# Fitting an antibody to a RelE/ParE family toxin

How can an antibody grip a surface that mixes charged side chains, hydrophobic groups and a strand's backbone? That is the chemical problem posed by this site on a type II toxin-antitoxin system RelE/ParE family toxin from Verrucomicrobiota. All structures and binding effects here are computed, not measured.

Target sequence: MGWKVVFSPRSESDLQKIVSYIAKDDSAAAIRFAERLISRAESLADAPESGPLLPGRRNTRFLPVRAYLIIFRPDERQRTVRILRFWHSARRTRPTQ

Starting antibody Fv: VH: QVQLVQSGGGVVQPRRSLRLSCAASGFNFRFSRMHWVRQAPGKGLEWVAVIGINEGTKYYADSVKGRFTVSRDNSKNTLYLQMNSLRAEDTSVYYCARKQVLDEYDDTGQTHLSTWGQGTLVTVSS VL: QPVLTQPPSASGSPGQRVTISCSGSSSNIGSNDVNWYQQLPGTAPKLLIYSNNKRPSGVPDRFSGSKSGTSASLAISGLQSEDEAVYYCAADDSSSDDGVVFGGGTKLTVL

A model of the two together, with the target as the first chain:
């Protein structure tokens, strides 16, 4: 029973921005944290419906990792978890996609 | 500096296989979304495939689905396209390209094919 | 069978202004940024315009882009002989989360 994890283009652009932001102070730390975010997102293959539902979005859940949220949507028909965003939890606005 | 160097093209008979390589340097390949785009002689650009930051994020044009496989080796900073069951209509120059955020402050998260390889000719003929 | 529609050719004399149109749909240009690529003879495509109207470093300001609704336009002012190339519009396709669609290309001739 294999779920797979796929990353949306927006989630990947989020990661690139996170890496660039942290790398201003410490490029090794930026890479390590990005890998932590990816690894935690990929673990959703084993628990695709973990984490609370995101209010106002259909079938959308989130998982905190330090100051960031992994925003994702499980699709049971395709057995796929789609990673939608890596969102900094202190931002005042909620992700719109 | 930022570079994509391609290899692996050639002349091949129909129904045979070929693997293209695209070696990256000067940027963070590990976190980059990569595409293959092809161009038949005298024709326009046709999108072929994309691979995201993991092996699970792969998509293909209908014209190649089931025959082509995109992959990446992050330890070698190299993108691959495995082309099986080749047909005459697959004859093209194949380009690899990096999909990149160009405006760090843009909240839309849109990305662009900013860097292209030099192209590799694949000719499928008897 | 390009998804985006461009005129197959365009021409102008040195110093003139030329525009190249690109027509799409709500799932591509209507929802996503338009990029333009320049392909000089025998070379790989090069990013010319991104995010509808922005220029990468090194692209002269005589190249400009615009987008309205499901259509986009590339304008080249002060036309020069080295501008002779094929120009492609492109956009991501929201009906396919990860695909890119291209126009058929416009061959620009400098007279």
């Amino acid at each position: 029973m294999g779920w797979k994890v796929v990353f949306s283009p927006r989630s990947e652009s989020d990661l690139q921005k996170i890496v660039s932001y942290i790398a201003k102070d410490d490029s090794a730390a930026a890479i390590r944290f990005a890998e932590r975010l990816i690894s935690r997102a990929e673990s959703l293959a084993d628990a695709p419906e973990s984490g609370p539902l995101l209010p106002g979005r259909r079938n959308t859940r989130f998982l905190p990792v330090r100051a960031y949220l992994i925003i994702f949507r499980p699709d049971e028909r395709q057995r796929t978890v789609r990673i939608l965003r890596f969102w900094h939890s202190a931002r005042r606005t909620r992700p719109t996609q | 500096q930022v570079q994509l160097v391609q290899s692996g093209g050639g002349v091949v008979q129909p129904r045979r296989s070929l693997r293209l390589s695209c070696a990256a340097s000067g940027f963070n390949f590990r976190f980059s979304r990569m595409h293959w785009v092809r161009q038949a002689p005298g024709k326009g650009l046709e999108w072929v495939a994309v691979i995201g930051i993991n092996e699970g994020t792969k998509y293909y044009a209908d014209s190649v689905k089931g025959r082509f496989t995109v992959s990446r080796d992050n330890s070698k900073n190299t993108l691959y396209l495995q082309m099986n069951s080749l047909r005459a209509e697959d004859t093209s120059v194949y380009y690899c390209a990096r999909k990149q955020v160009l405006d760090e402050y843009d909240d839309t998260g849109q990305t662009h094919l900013s860097t292209w390889g030099q192209g590799t000719l694949v000719t499928v003929s008897s | 069978q390009p998804v985006l529609t461009q005129p197959p050719s365009a021409s102008g004399s040195p110093g003139q202004r030329v525009t190249i149109s690109c027509s799409g749909s709500s799932s591509n240009i209507g929802s996503n940024d338009v990029n333009w690529y320049q392909q000089l003879p025998g070379t790989a495509p090069k990013l010319l315009i991104y995010s509808n109207n922005k220029r990468p470093s090194g692209v002269p300001d005589r190249f400009s882009g615009s987008k309205s609704g499901t259509s986009a336009s590339l304008a080249i002012s002060g036309l020069q002989s080295e501008d002779e190339a094929v120009y492609y519009c492109a956009a991501d396709d929201s009906s396919s989360d990860d695909g890119v669609v291209f126009g058929g290309g416009t061959k620009l001739t400098v007279l």

H: and L: mark the antibody's heavy and light chains, each numbered sequentially, and unprefixed residues belong to the target. Each variant is built on and compared with the baseline, the best design so far.

## G to D at position H:56

Problem: H:G56, in CDR-H2, only grazes the target strand at K4, V5 and V6. How does aspartate affect the thermodynamic favourability of binding?

Solution: It is predicted to go up, and this variant becomes the baseline. H:D56 packs against K4, probably supplying contact that glycine, with no side chain, cannot.

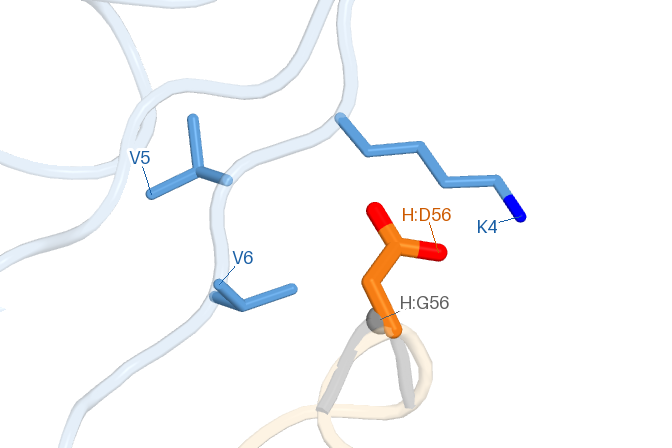
G to D at position H:56 beside K4, V5 and V6, with the old side chain gray, the new orange and target residues blue. These views use one predicted model apiece and draw its polar contacts as dashes; the text follows the consensus of the predictions, so the two can differ.

## G to R at position H:52

Problem: H:G52, in CDR-H2, barely reaches E12. Predict the consequence of arginine for target engagement.

Solution: Much weaker engagement is expected, so the baseline stays. No reliable pose emerges. Although arginine could pair with a glutamate, there may be no room for it here.

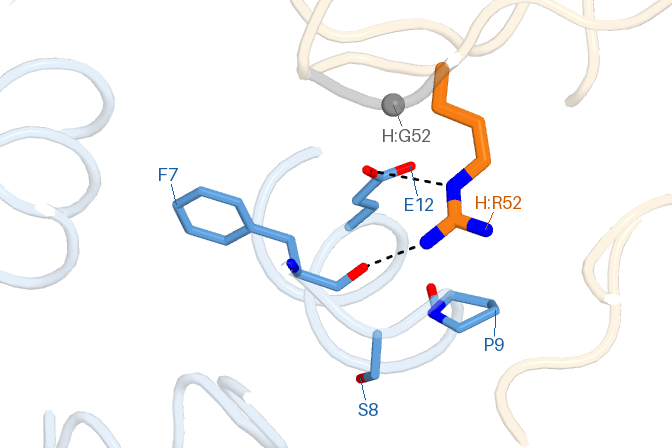
G to R at position H:52, with F7, S8, P9 and E12.

## I to R at position H:53

Problem: H:I53, in CDR-H2, rests against F7, E12 and I38, with a backbone hydrogen bond to E12. Where does the arginine variant land relative to the baseline?

Solution: Far below it in the prediction, and it is dropped. The complex cannot be modelled confidently. A long, charged side chain likely suits the hydrophobic F7 and I38 poorly.

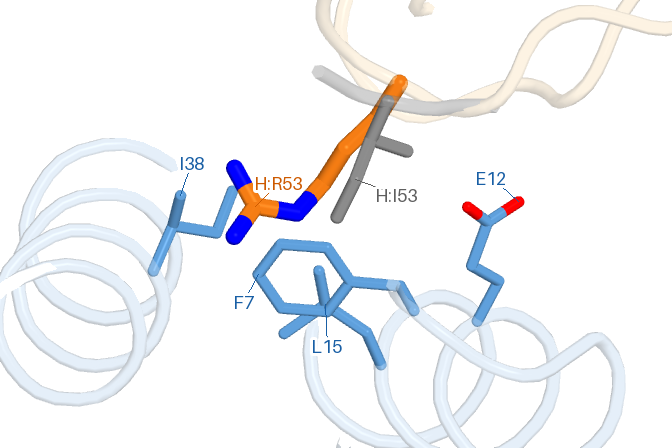
I to R at position H:53, laid onto the earlier design's pose, with F7, E12, L15 and I38.

## Y to V at position H:59

Problem: H:Y59, in CDR-H2, lightly touches V6 and R82. What does valine do to binding?

Solution: It weakens predicted binding and is not kept. H:V59 makes no consistent target contact, and H:R33 loses its packing on E12. The aromatic ring may support neighbouring residues in a way that the smaller valine cannot.

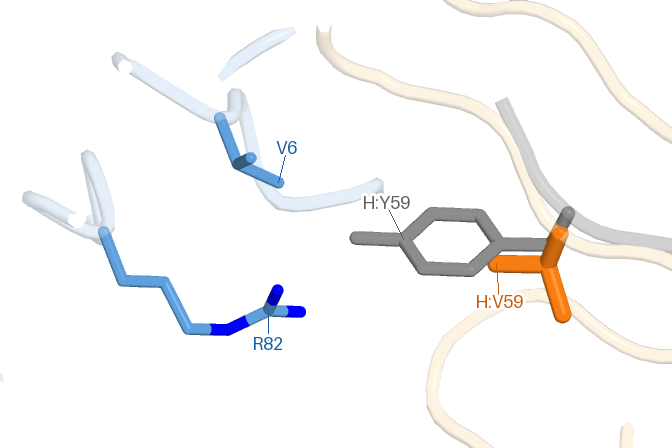
Y to V at position H:59, with V6 and R82.

## G to N at position H:109

Problem: H:G109, in CDR-H3, makes a backbone hydrogen bond to S13. How does asparagine affect the favourability of binding?

Solution: It is essentially unaffected in the model, so glycine stays. H:N109 merely brushes R10, while H:V101 gains packing on P9. That gain may offset the lost hydrogen bond.

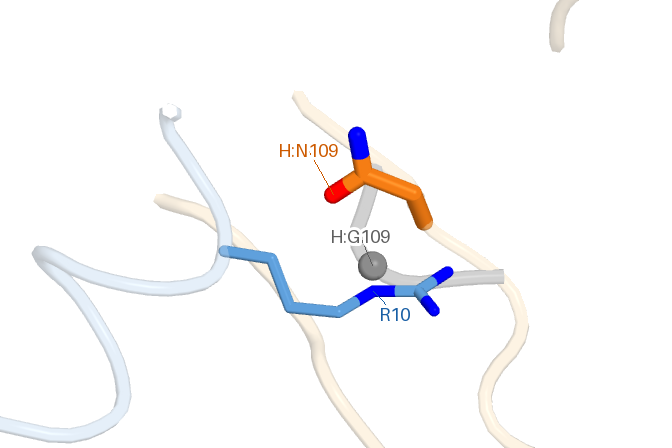
G to N at position H:109, with R10, the old binder laid onto the new pose.

## T to D at position H:57

Problem: H:T57, in CDR-H2, hydrogen-bonds to the backbone of F7. Predict the consequence of aspartate for engagement.

Solution: Probably far weaker engagement, and the substitution is discarded. No dependable pose is found. Threonine's hydroxyl can donate a hydrogen bond, whereas a carboxylate cannot and may be costly to bury against the strand.

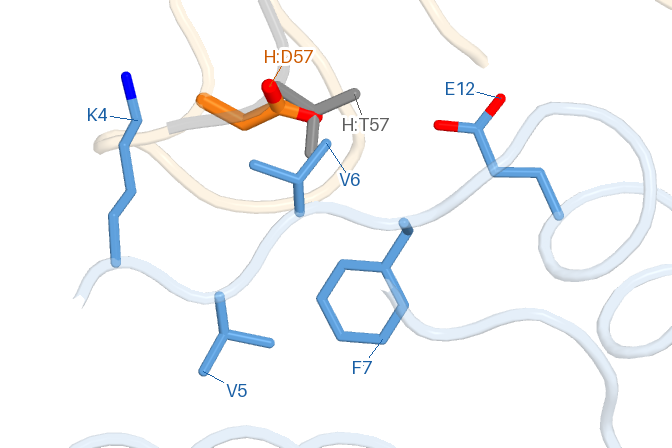
T to D at position H:57, with K4, V5, V6, F7 and E12.

## S to N at position H:32 and K to A at position H:99

Problem: H:S32 in CDR-H1 and H:K99 in CDR-H3 each skim Q16. Where does a variant with asparagine and alanine, respectively, land?

Solution: Above the baseline in the prediction, so both substitutions carry forward. H:N32 hydrogen-bonds to Q16, which H:A99 still only skims. Elsewhere, H:R30 gains packing on E35 and H:D107 a salt bridge with R85. The new contacts or the removal of a bulky, charged lysine could help, but neither substitution can be credited alone.

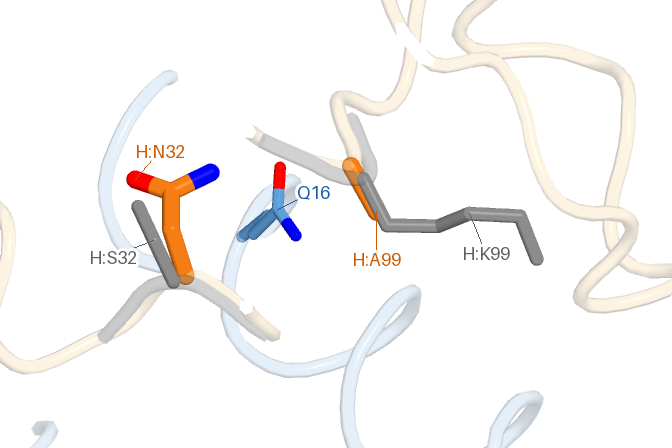
S to N at position H:32 and K to A at position H:99, with Q16.

## G to M at position H:52 and V to H at position H:101

Problem: H:G52 hardly touches E12, while H:V101, in CDR-H3, lies against S13, Q16 and K17 and makes a backbone hydrogen bond to Q16. What do methionine and histidine, respectively, do to binding?

Solution: They sharply weaken predicted binding, and neither is kept. The pose becomes uncertain. Crowding at H:52 would fit the arginine result, but histidine may also contribute.

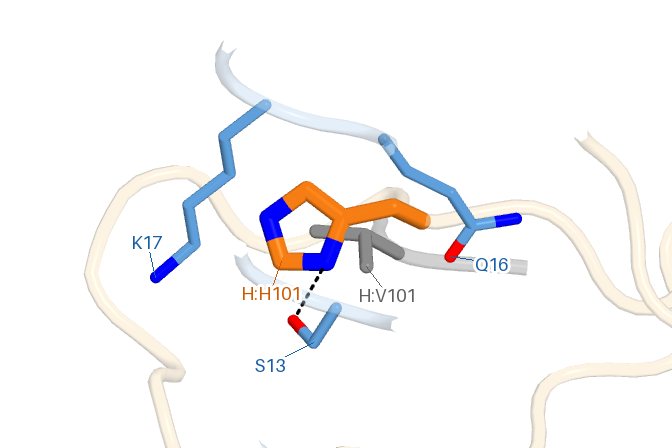
V to H at position H:101, with S13, Q16 and K17.

## D to N at position H:56

Problem: H:D56 packs against K4. How does asparagine affect the favourability of binding?

Solution: It is predicted to stay about level, so aspartate remains. H:N56 keeps the K4 contact and adds a hydrogen bond to the V5 backbone, while H:R30 loses packing on E35 and H:T57 on V6. Negative charge appears unnecessary here.

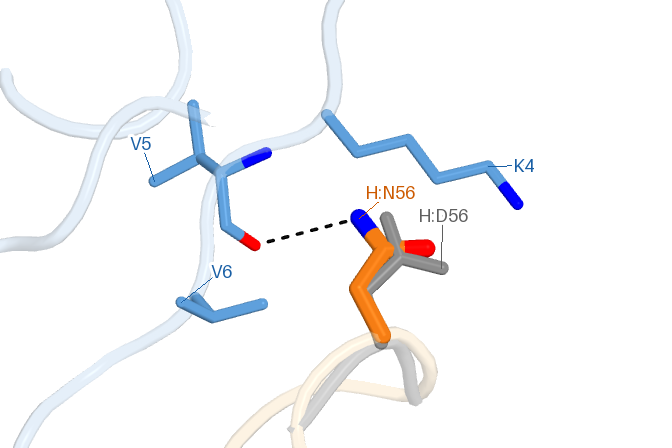
D to N at position H:56, with K4, V5 and V6.

## G to L at position H:109

Problem: In the current baseline, H:G109 just grazes P9, R10 and S13. Predict the consequence of leucine for engagement.

Solution: Probably weaker engagement, and glycine stays. H:L109 packs against all three, and H:D56 gains a hydrogen bond to the V5 backbone. However, H:V101 loses its hydrogen bond to Q16 and its packing on K17, and H:F31 its packing on E35. Leucine may displace the loop where the smaller, polar asparagine is accommodated.

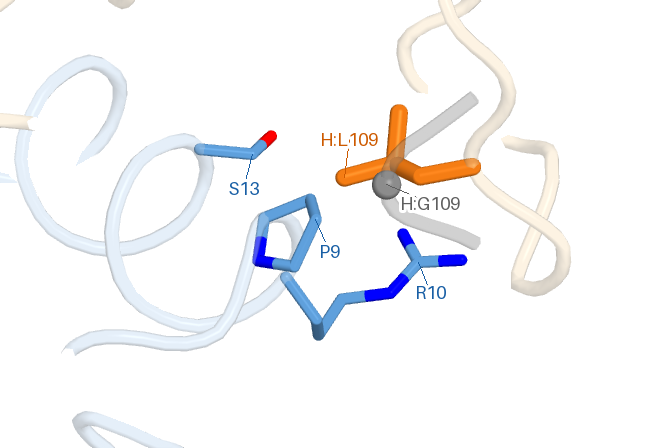
G to L at position H:109, with P9, R10 and S13.

## N to T at position H:28 and I to L at position H:53

Problem: H:N28, in CDR-H1, brushes V19 and I31, while H:I53 sits against F7, E12 and I38. Where does a variant with threonine and leucine, respectively, land?

Solution: On par in the prediction, leaving the baseline unchanged. H:T28 has no lasting target contact. H:L53 keeps isoleucine's contacts and adds L15, while H:F31 gains packing on L15 and H:T57 on F7. The extra packing brings no evident net benefit.

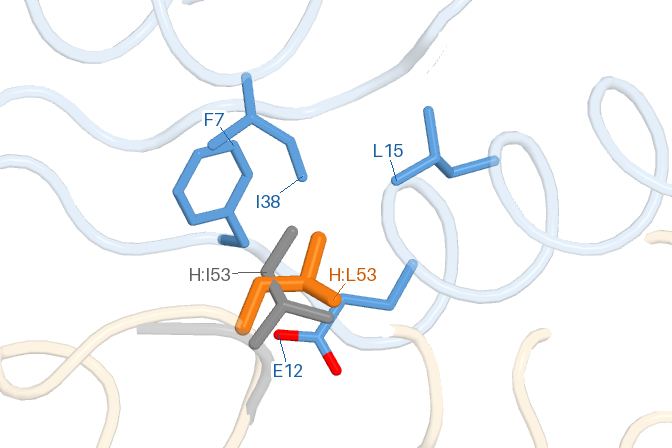
I to L at position H:53, with F7, E12, L15 and I38.

## R to N at position H:30

Problem: H:R30, in CDR-H1, packs against E35 and forms a salt bridge with it. What does asparagine do to binding?

Solution: Nothing notable: predicted binding holds steady, and arginine stays. H:N30 has no stable target contact. The salt bridge may do little more than repay the cost of drawing its charges out of water.

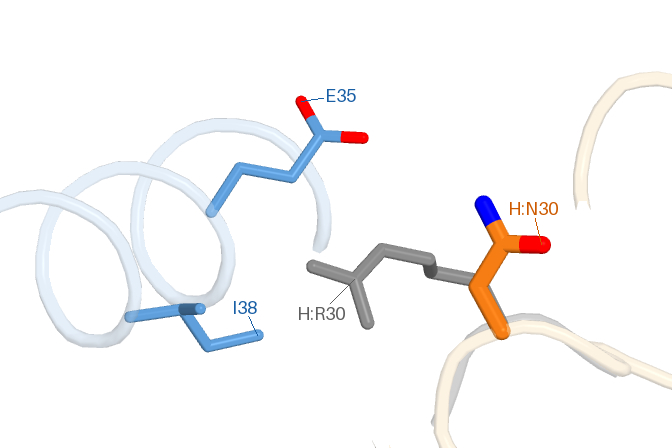
R to N at position H:30, with E35 and I38.

## N to D at position H:32 and Y to F at position H:59

Problem: H:N32 hydrogen-bonds to Q16, and H:Y59 lightly touches V6 and R82. How do aspartate and phenylalanine, respectively, affect the favourability of binding?

Solution: It is computed to be about the same, so neither is adopted. H:D32 only grazes Q16, H:F59 packs on V6, and H:D56 gains a hydrogen bond to the V5 backbone. The Q16 bond and tyrosine's hydroxyl seem dispensable, though opposing effects could cancel.

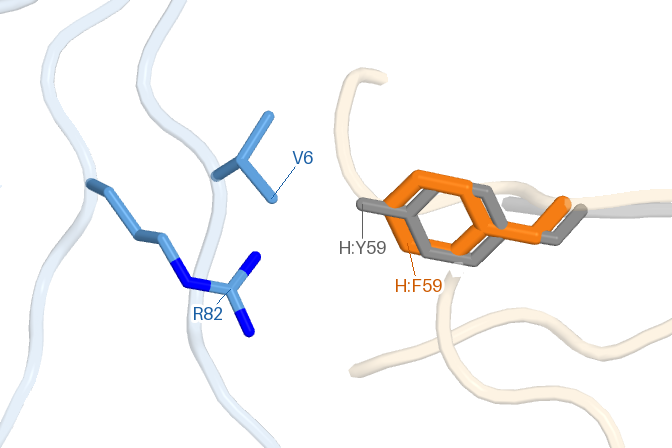
Y to F at position H:59, with V6 and R82.

## D to Y at position H:56 and D to E at position L:98

Problem: H:D56 rests on K4, and L:D98, in CDR-L3, on P9. Predict the consequence of tyrosine and glutamate, respectively, for engagement.

Solution: Probably no change, and the baseline stands. Both contacts persist and L:E98 adds a salt bridge with R82, while H:E104 loses a backbone hydrogen bond to K17. Tyrosine's apparent fit suggests that packing on K4 matters more than charge.

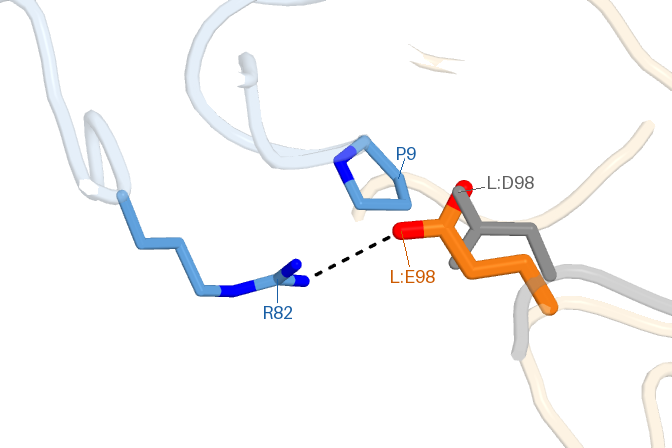
D to E at position L:98, with P9 and R82.

## F to M at position H:31

Problem: H:F31, in CDR-H1, covers V19, I31, A34, E35 and I38 on the target's helices. Where does the methionine variant land?

Solution: Level with the baseline in the prediction, so phenylalanine stays. H:M31 retains V19, A34 and I38. A flexible hydrophobic side chain apparently covers enough of this patch.

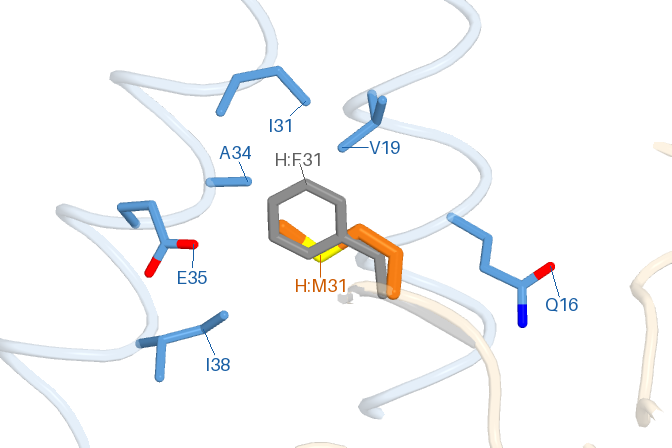
F to M at position H:31, with Q16, V19, I31, A34, E35 and I38.

## T to Q at position H:108

Problem: H:T108, in CDR-H3, makes a backbone hydrogen bond to R10. What does glutamine do to binding?

Solution: Modelled binding holds steady, and threonine stays. H:Q108 also hydrogen-bonds to R10, so one polar contact probably stands in for another.

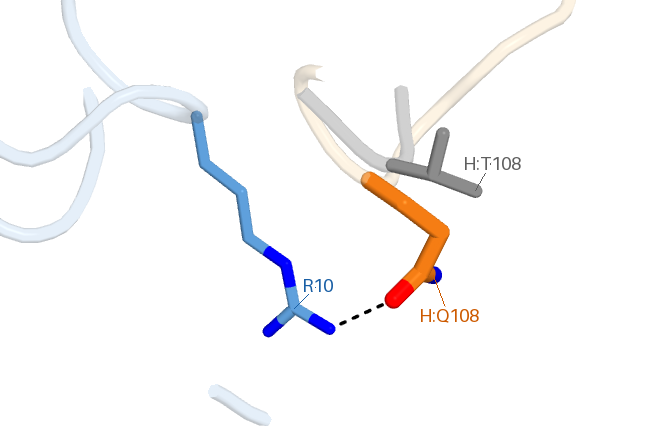
T to Q at position H:108, with R10.

## I to L at position H:53

Problem: H:I53 packs on F7, E12 and I38, with a backbone hydrogen bond to E12. How does leucine alone affect the favourability of binding?

Solution: It is predicted to be little changed, so isoleucine remains. H:L53 keeps the E12 and I38 contacts but not F7, while H:R30 loses packing on E35 and H:E104 its bond to K17. Similar size and hydrophobicity likely make the two interchangeable.

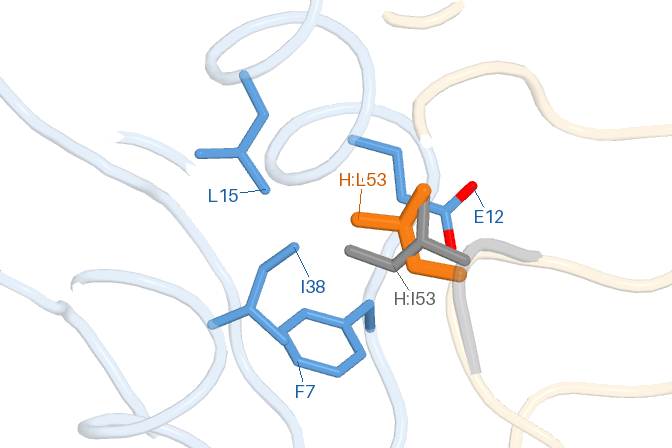
I to L at position H:53, with F7, E12, L15 and I38.

## The resulting design

The best design carries S to N at position H:32, G to D at position H:56 and K to A at position H:99. It is predicted to bind better than the start, with a confidently modelled interface.

Final sequence: VH: QVQLVQSGGGVVQPRRSLRLSCAASGFNFRFNRMHWVRQAPGKGLEWVAVIGINEDTKYYADSVKGRFTVSRDNSKNTLYLQMNSLRAEDTSVYYCARAQVLDEYDDTGQTHLSTWGQGTLVTVSS VL: QPVLTQPPSASGSPGQRVTISCSGSSSNIGSNDVNWYQQLPGTAPKLLIYSNNKRPSGVPDRFSGSKSGTSASLAISGLQSEDEAVYYCAADDSSSDDGVVFGGGTKLTVL

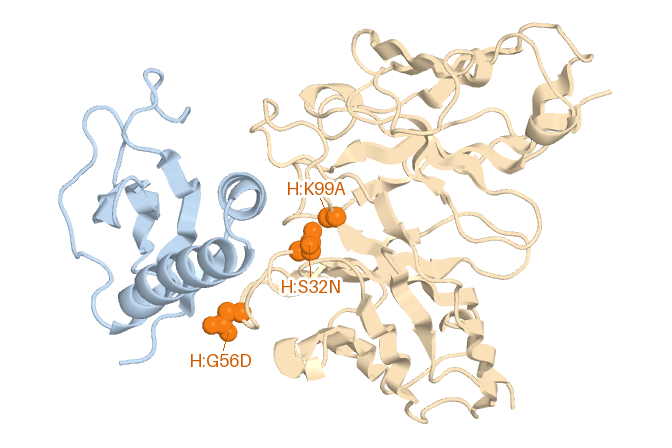
The whole final complex, with the target pale blue, the binder pale orange and side chains that differ from the start as orange spheres.

## What does this target want from a binder?

The predictions favor a close fit of CDR-H2 along the target strand: glycine at H:52, isoleucine or leucine at H:53, threonine at H:57 and an aromatic ring at H:59. H:56 does better with a side chain that packs on K4, charged or not. The helical patch around V19, A34 and I38 suits phenylalanine or methionine at H:31.

Near Q16, the predictions favor H:N32 and H:A99 as a pair. H:R33 binds the F7 backbone and E12 in the model, H:N54 the V5 backbone and E42, and CDR-H3 reaches R10, Q16, K17 and R85, though most of these contacts are not tested individually.

The models argue against bulk at H:52, arginine at H:53, aspartate at H:57, valine at H:59 and leucine at H:109. Extra packing or an added salt bridge does not by itself guarantee better predicted binding.